Biochemist: The target is a Pseudomonadota antitoxin Xre/MbcA/ParS-like toxin-binding domain-containing protein: MTKDGRPSLQGFEALRTRFQEQSRKAQAYYTIMHKMREIVGSDDAASEWMNEPLPKFDGKTAAQLVSDGRTDDLLSYIDSM

The starting binder is a nanobody, numbered sequentially along its chain: QVQLVESGGGVVQAGGSLRLSCAASGSSFRLLDAAWYRQAPGNVRRLVAAIGGKGKPLNYEDSVRGRFTISRDNAENTVSLQMNSLKPEDTAIYYCNVAVVNTALKKLDRSWGQGTQVTVSS

The predicted pose of the binder on its target:
Amino acid sequence: MTKDGRPSLQGFEALRTRFQEQSRKAQAYYTIMHKMREIVGSDDAASEWMNEPLPKFDGKTAAQLVSDGRTDDLLSYIDSM
Amino acid sequence: QVQLVESGGGVVQAGGSLRLSCAASGSSFRLLDAAWYRQAPGNVRRLVAAIGGKGKPLNYEDSVRGRFTISRDNAENTVSLQMNSLKPEDTAIYYCNVAVVNTALKKLDRSWGQGTQVTVSS
Repeated sequence: MTKDGRPSLQGFEALRTRFQEQSRKAQAYYTIMHKMREIVGSDDAASEWMNEPLPKFDGKTAAQLVSDGRTDDLLSYIDSM
Repeated sequence: QVQLVESGGGVVQAGGSLRLSCAASGSSFRLLDAAWYRQAPGNVRRLVAAIGGKGKPLNYEDSVRGRFTISRDNAENTVSLQMNSLKPEDTAIYYCNVAVVNTALKKLDRSWGQGTQVTVSS
């Protein structure tokens, strides 16, 4: 923020970066959901799976892995299911 | 519902081998990834090995790496754990755990077996 309440260039770039990160995580989440829907046959079951502990990841859930930025690890796991 | 039955446990001398088997039965199901866990007395249940639905091993606990081999036979809906060079610290109840798609209801669940005792004596 500048002294007059307008976003500074540095503050503006920080907001843009945060938005891009949130957008990437949201896109990853829905990519995972679509893959799981194809495997399990319903949106409800895919959603439930996103919150189930996973053996490979010491009980972390798919949702936690996406939030942690580990979507590539999760995609590799799903491809091997 | 899918039922999981573990077998192959027992008492064996240190240095020996056992092969655990987990067989799934029921109707309208497809197995996905599976795992073996174990629970020693007074401890929490811990992952031993995991395998993907296509037969690729996914993980081994460090203490069993090189001694245990997880495998599966999808035609028989069976997941196995070959345990070689057994040690007294491998003594535990072993449980299989499998992700199961109910193809009629389009639901996914993780099912547990009832457990099989492995006792390794010195």

Where do they meet?

Structural biologist: The target's site combines helical residues, including Ile39, Val40, Trp49, Tyr77 and Ser80, with loop residues such as Ser42, Glu52, Pro55 and Met81. It offers nonpolar surface alongside backbone groups available for hydrogen bonds, and all three nanobody CDRs reach it. Nothing here has been assayed; both structures and binding effects are model predictions. Each variant is built on, and compared with, the best design so far, the incumbent.

Biochemist: Do Leu32 to Trp and Lys54 to Leu in the binder together improve or worsen binding?

Structural biologist: They are predicted to worsen it. In the starting binder, Leu32 in CDR1 lies against target Ile39 and Met81, while Lys54 in CDR2 hydrogen-bonds to the target's Asp79 backbone. The variant has no reliable pose. Tryptophan may be too bulky, and leucine's side chain cannot hydrogen-bond, but their effects can't be separated.

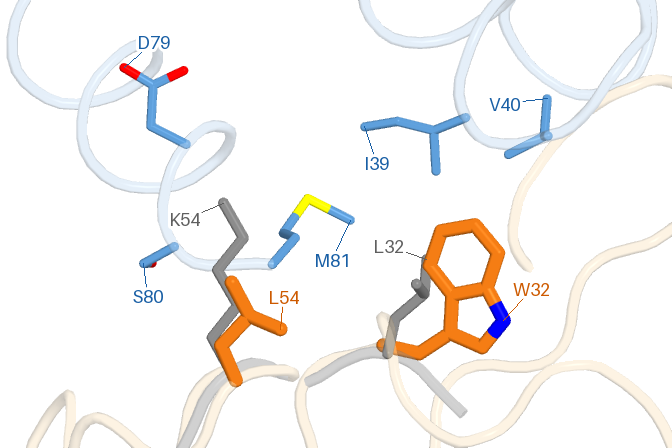
Leu32 to Trp and Lys54 to Leu, overlaid on the earlier pose, with old side chains gray, new ones orange, and target residues including Ile39, Asp79 and Met81 blue. In every panel, a dashed line is a polar contact in that particular model; the text follows the consensus of the predictions, so the two can differ.

Biochemist: Would Gly52 to Ser with Lys106 to Gly count as affinity-maturing?

Structural biologist: No, predicted affinity stays flat, so the incumbent stands. Binder Ser52 adds packing and a hydrogen bond at target Ser80. In CDR3, Gly106 keeps the backbone hydrogen bond to target Ser42, which needs no side chain, but loses lysine's contact with target Gly41. Binder Leu108 also shifts from target Val40 to Ala45.

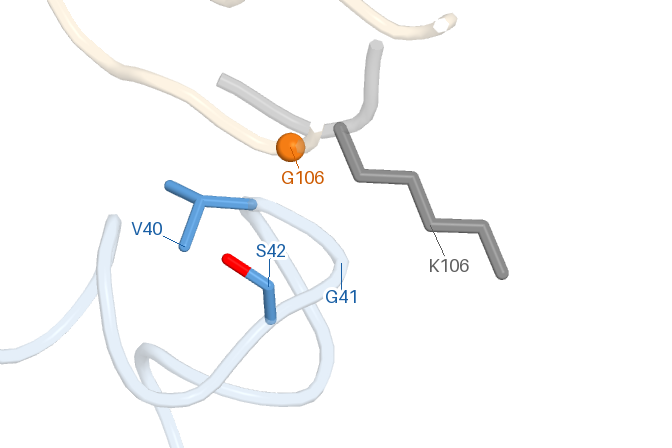
Lys106 to Gly beside target Val40, Gly41 and Ser42.

Biochemist: Does Gly52 to Ser alone strengthen binding?

Structural biologist: Yes, modelled binding strengthens, and this becomes the incumbent. The CDR2 glycine only grazes target Ser80; serine's small, polar side chain rests against it and hydrogen-bonds to its backbone. Elsewhere, binder Asn59 gains a hydrogen bond to target Pro55 and binder Arg110 a salt bridge to target Glu52, although binder Gly53 loses its bond to Ser80 and some packing on Pro55 goes. The comparison suggests that Lys106 to Gly cancels this benefit.

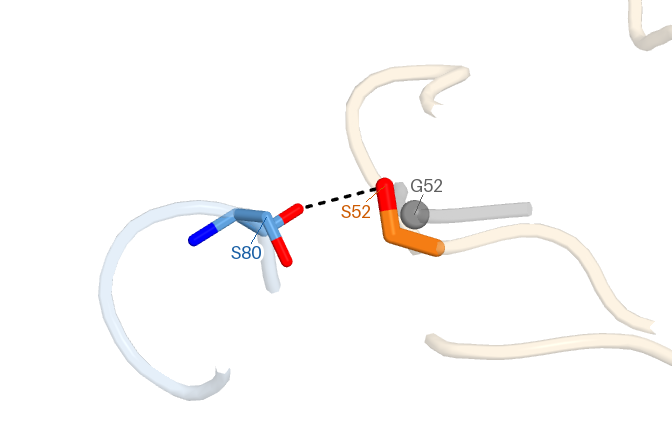
Gly52 to Ser beside target Ser80.

Biochemist: Suppose Asn59 to His were present. Would this be a poorer binder?

Structural biologist: Yes, a poorer one is predicted. Asn59 in CDR2 hydrogen-bonds to the target's Pro55 backbone and leans on target Lys56. Histidine keeps no stable contact, perhaps because its larger ring cannot place a donor where the amide does.

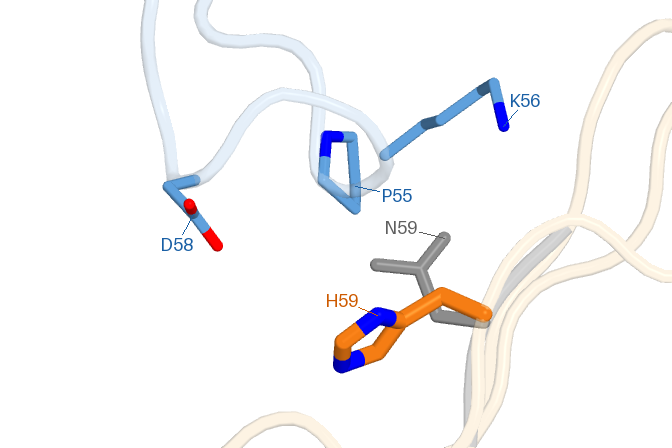
Asn59 to His near target Pro55, Lys56 and Asp58.

Biochemist: What's the likely effect of Gly53 to Met with Lys106 to Ile?

Structural biologist: A large predicted loss in binding. Binder Gly53 sits at the edge of target Ser80 and Met81, where methionine may not fit. Branched isoleucine might also lie less well than lysine along target Gly41 and Ser42. The variant can't be placed confidently, and neither replacement can be singled out.

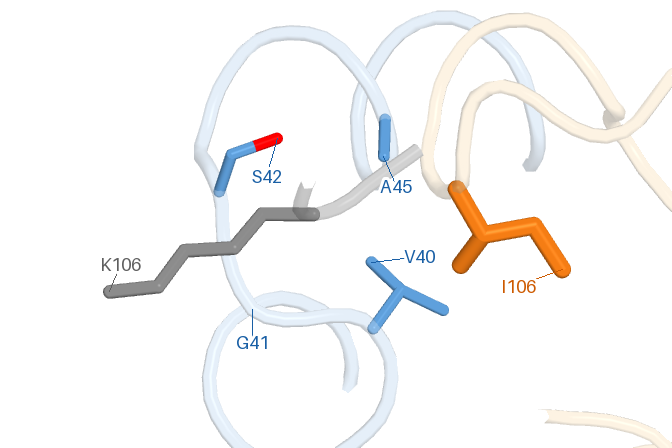
Lys106 to Ile, overlaid on the earlier pose, near target Val40, Gly41, Ser42 and Ala45.

Biochemist: Can you tell me whether Arg110 to Thr improves or worsens binding?

Structural biologist: Neither; the prediction looks neutral, and arginine stays. This CDR3 residue forms the salt bridge to target Glu52, whereas threonine makes no lasting contact. The bridge therefore seems dispensable, as can happen when water competes for both charges.

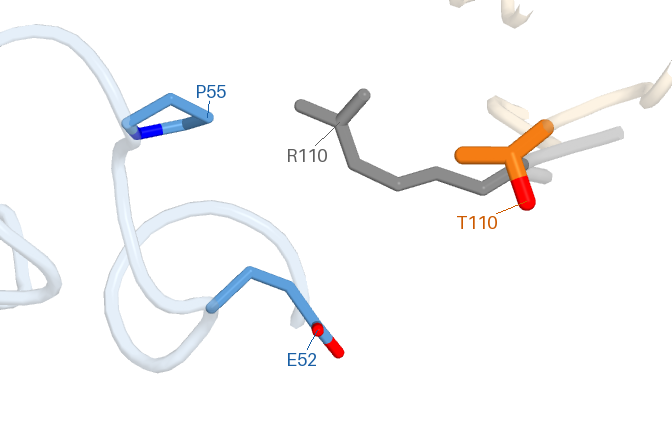
Arg110 to Thr near target Glu52 and Pro55.

Biochemist: Would Gly53 to Ile with Lys56 to Asn mature the binder's affinity?

Structural biologist: No, the pair erodes predicted affinity. Both original CDR2 residues only brush target Ser80, with the glycine also near target Met81, and the variant's pose is uncertain. Isoleucine may resist a backbone shape that glycine allows, though the asparagine could contribute too.

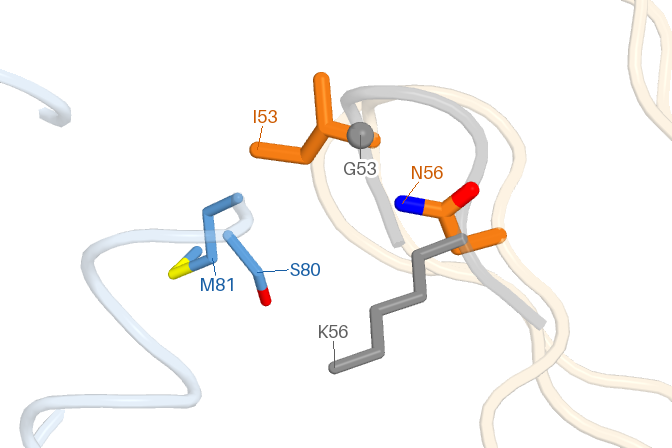
Binder Gly53 to Ile and Lys56 to Asn beside target Ser80 and Met81.

Biochemist: Does Leu58 to Ile strengthen binding?

Structural biologist: No, computed binding gets weaker. Leu58 in CDR2 packs against both Lys56 and Tyr77 of the target; isoleucine keeps only the lysine contact. The two are equal in size and similarly hydrophobic, so moving the branch toward the backbone probably costs the fit against the aromatic ring.

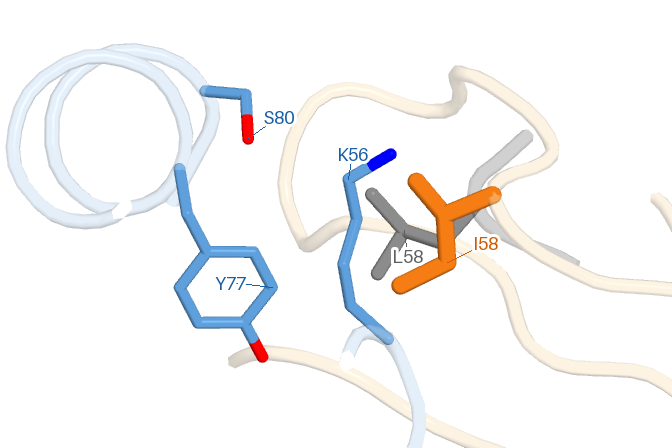
Leu58 to Ile near target Lys56, Tyr77 and Ser80.

Biochemist: With Lys107 to Leu, would the nanobody become a poorer binder?

Structural biologist: Yes, far poorer in the prediction. Lys107 in CDR3 has only glancing contact with target Val40 and Ala45, yet the leucine variant has no dependable pose. Those contacts don't explain so large a loss.

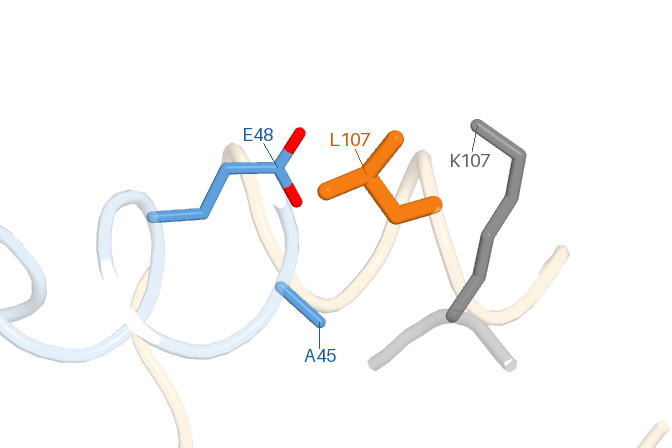
Lys107 to Leu, overlaid on the earlier pose, near target Ala45 and Glu48.

Biochemist: What should I expect from Lys56 to Thr in the binder?

Structural biologist: Likely no real change in predicted binding, so the lysine stays. It only skims target Ser80, and threonine has no steady partner, so apparently little is given up.

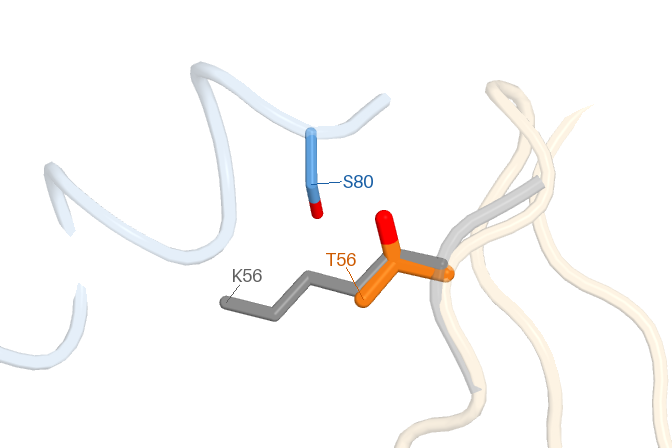
Binder Lys56 to Thr beside target Ser80.

Biochemist: Does Ser52 to His improve binding or worsen it?

Structural biologist: It worsens predicted binding sharply. Binder Ser52 nestles against target Ser80 and bonds to its backbone; with histidine, no convincing pose emerges. Since serine beats both glycine and histidine, I infer there is room for a small hydrogen-bonding group but not a ring.

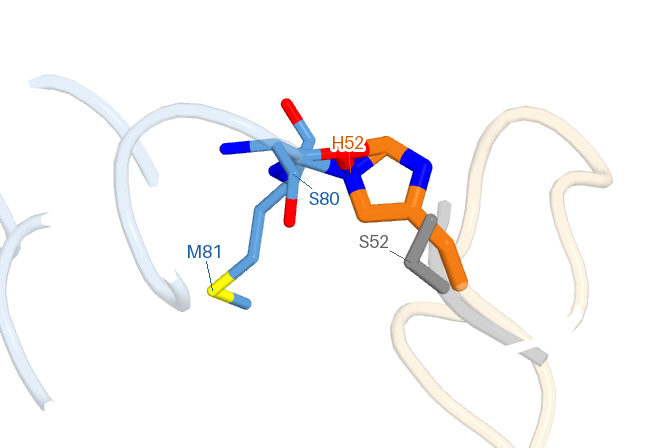
Ser52 to His beside target Ser80 and Met81.

Biochemist: Would Arg110 to Leu be an affinity-maturing replacement?

Structural biologist: No, computed affinity falls steeply. Leucine cannot form arginine's salt bridge to target Glu52, and the variant has no trustworthy pose. But threonine gives up that bridge harmlessly, so the cause probably lies with leucine itself, perhaps a hydrophobic side chain unsettling CDR3.

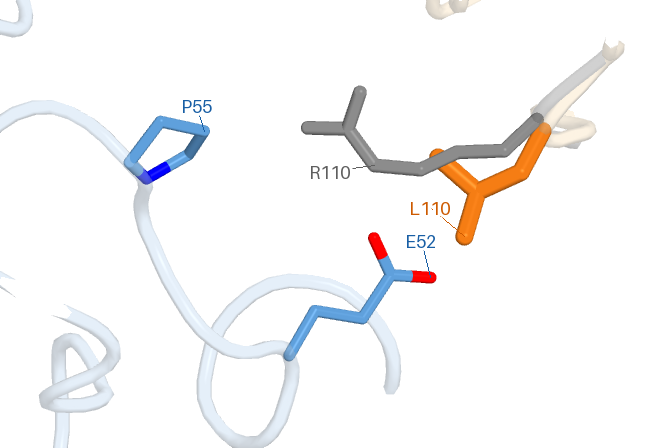
Arg110 to Leu, overlaid on the earlier pose, near target Glu52 and Pro55.

Biochemist: Is binding stronger with Lys54 to Phe?

Structural biologist: No, it is predicted to be weaker. In the incumbent, Lys54 hydrogen-bonds to the target's Asp79 backbone, pairs backbone to backbone with target Ser80, and lies along target Ser80 and Met81. The variant's placement is unclear, but a rigid ring with no donor plausibly suits those backbone groups less than a flexible amine does.

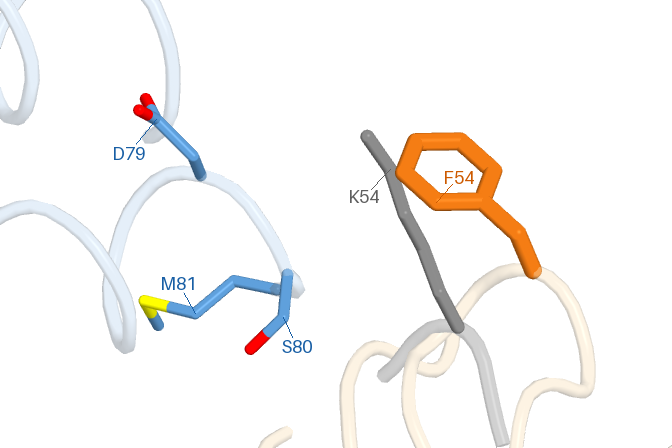
Lys54 to Phe near target Asp79, Ser80 and Met81.

Biochemist: Suppose the binder carried Asp33 to Glu. Would it bind more poorly?

Structural biologist: No, it is expected to bind better, and Glu33 joins Ser52 in the incumbent. Either acid at this CDR1 position hydrogen-bonds to target Tyr77, so the contacts alone don't explain the gain. The extra methylene may let the carboxylate meet the tyrosine hydroxyl at a better distance or angle.

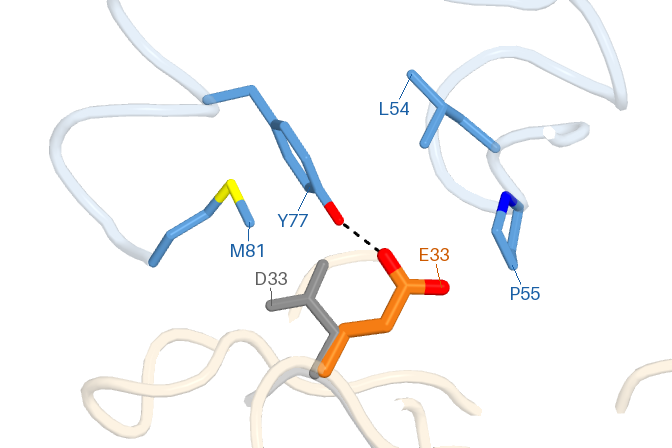
Asp33 to Glu among target Leu54, Pro55, Tyr77 and Met81.

Biochemist: What's the likely effect of Arg30 to Tyr with Lys106 to Gln?

Structural biologist: A large loss in modelled binding. Arg30 in CDR1 hydrogen-bonds to the target's Ile39 backbone, and binder Lys106 holds target Gly41 and Ser42. Changing both may loosen the grip on that stretch, but the pose is unresolved and I can't apportion the loss.

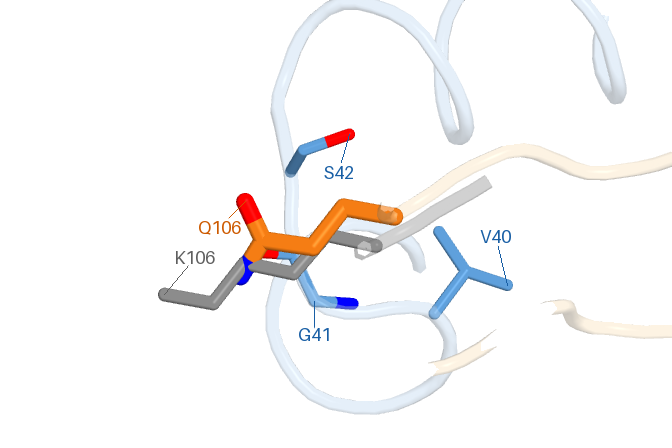
Lys106 to Gln beside target Val40, Gly41 and Ser42.

Biochemist: Can you tell me whether Ser28 to Phe helps or hurts binding?

Structural biologist: It hurts predicted binding badly. Ser28 in CDR1 has no persistent target contact, and the variant can't be positioned reliably, so the interface offers no explanation. A large aromatic group might alter the loop's shape.

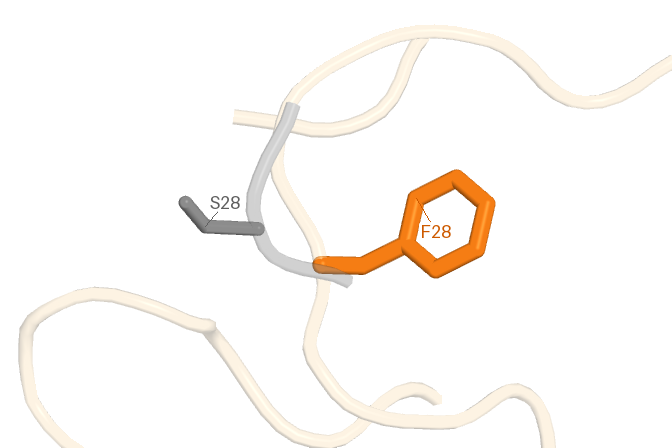
Ser28 to Phe, overlaid on the earlier pose, with no target residue close enough to draw.

Biochemist: Would Gly53 to Val mature affinity?

Structural biologist: No, it greatly erodes expected affinity. Binder Gly53 lightly touches target Ser80 and Met81, and the valine variant finds no settled pose. Here position 53 changes alone, and the outcome agrees with the methionine and isoleucine pairs. CDR2 probably needs glycine's small size or backbone freedom.

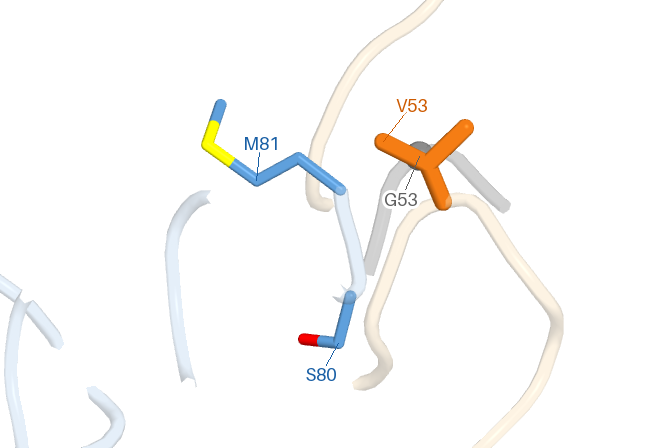
Gly53 to Val beside target Ser80 and Met81.

Biochemist: Do Leu32 to Val and Ala99 to Leu together strengthen binding?

Structural biologist: Yes, predicted binding strengthens, and both enter the incumbent. Binder Leu32 rests on target Ile39, whereas Val32 rests on target Met81. In CDR3, Ala99 has no stable contact, while Leu99 just reaches target Trp49. Binder Leu108 gains packing against target Val40, and binder Arg30 loses its bond to target Ile39. Redistributing nonpolar bulk may improve the fit, but the credit belongs to the pair.

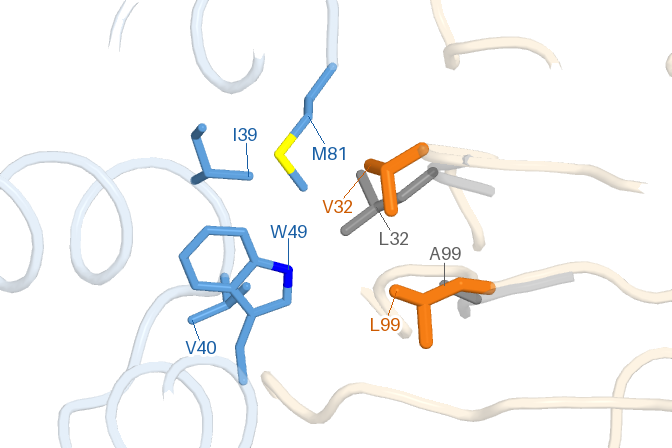
Leu32 to Val and Ala99 to Leu near target Ile39, Val40, Trp49 and Met81.

Biochemist: Which design ranks best overall?

Structural biologist: The one carrying Gly52 to Ser, Asp33 to Glu, Leu32 to Val and Ala99 to Leu. It is predicted to bind far better than the start, with moderate confidence in its interface. Its sequence is: QVQLVESGGGVVQAGGSLRLSCAASGSSFRLVEAAWYRQAPGNVRRLVAAISGKGKPLNYEDSVRGRFTISRDNAENTVSLQMNSLKPEDTAIYYCNVLVVNTALKKLDRSWGQGTQVTVSS

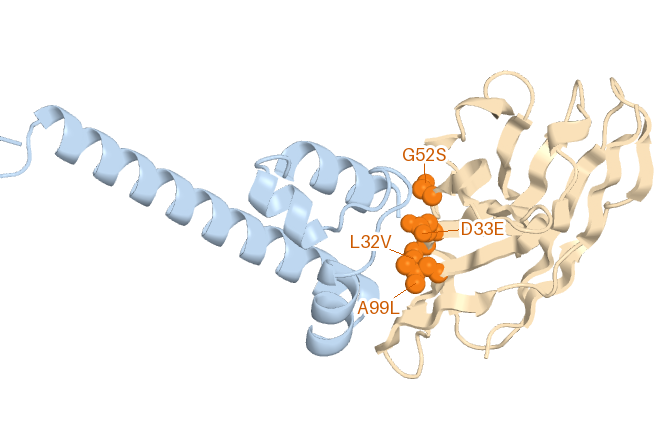
The whole final complex, target pale blue and binder pale orange, with side chains that differ from the start as orange spheres.

Biochemist: So what does this target want from a binder?

Structural biologist: The predictions favor hydrogen bonds to its backbone, supported by closely fitted nonpolar packing. Against target Asp79 and Ser80, that means a CDR2 with small, polar Ser52, flexible Gly53 and the long donor Lys54. Target Tyr77 is best served by the binder's longer acid, Glu33, and by Leu58. Target Pro55 takes a backbone hydrogen bond from binder Asn59 and packing from binder Glu33, Leu47 and Ala50.

In CDR3, Val101 and Leu108 cover the target's nonpolar Val40, Ala45 and Trp49, while binder Lys106 follows target Gly41 and Ser42. Binder Val32 and Leu99 are favored together, near target Met81 and Trp49 respectively.

On the binder, the predictions tolerate threonine at 56 or 110. They argue against replacing Gly53, against histidine at 52 or 59, phenylalanine at 28 or 54, isoleucine at 58, and leucine at 107 or 110. Even where a residue hardly meets the target, added hydrophobic bulk can carry a large predicted cost.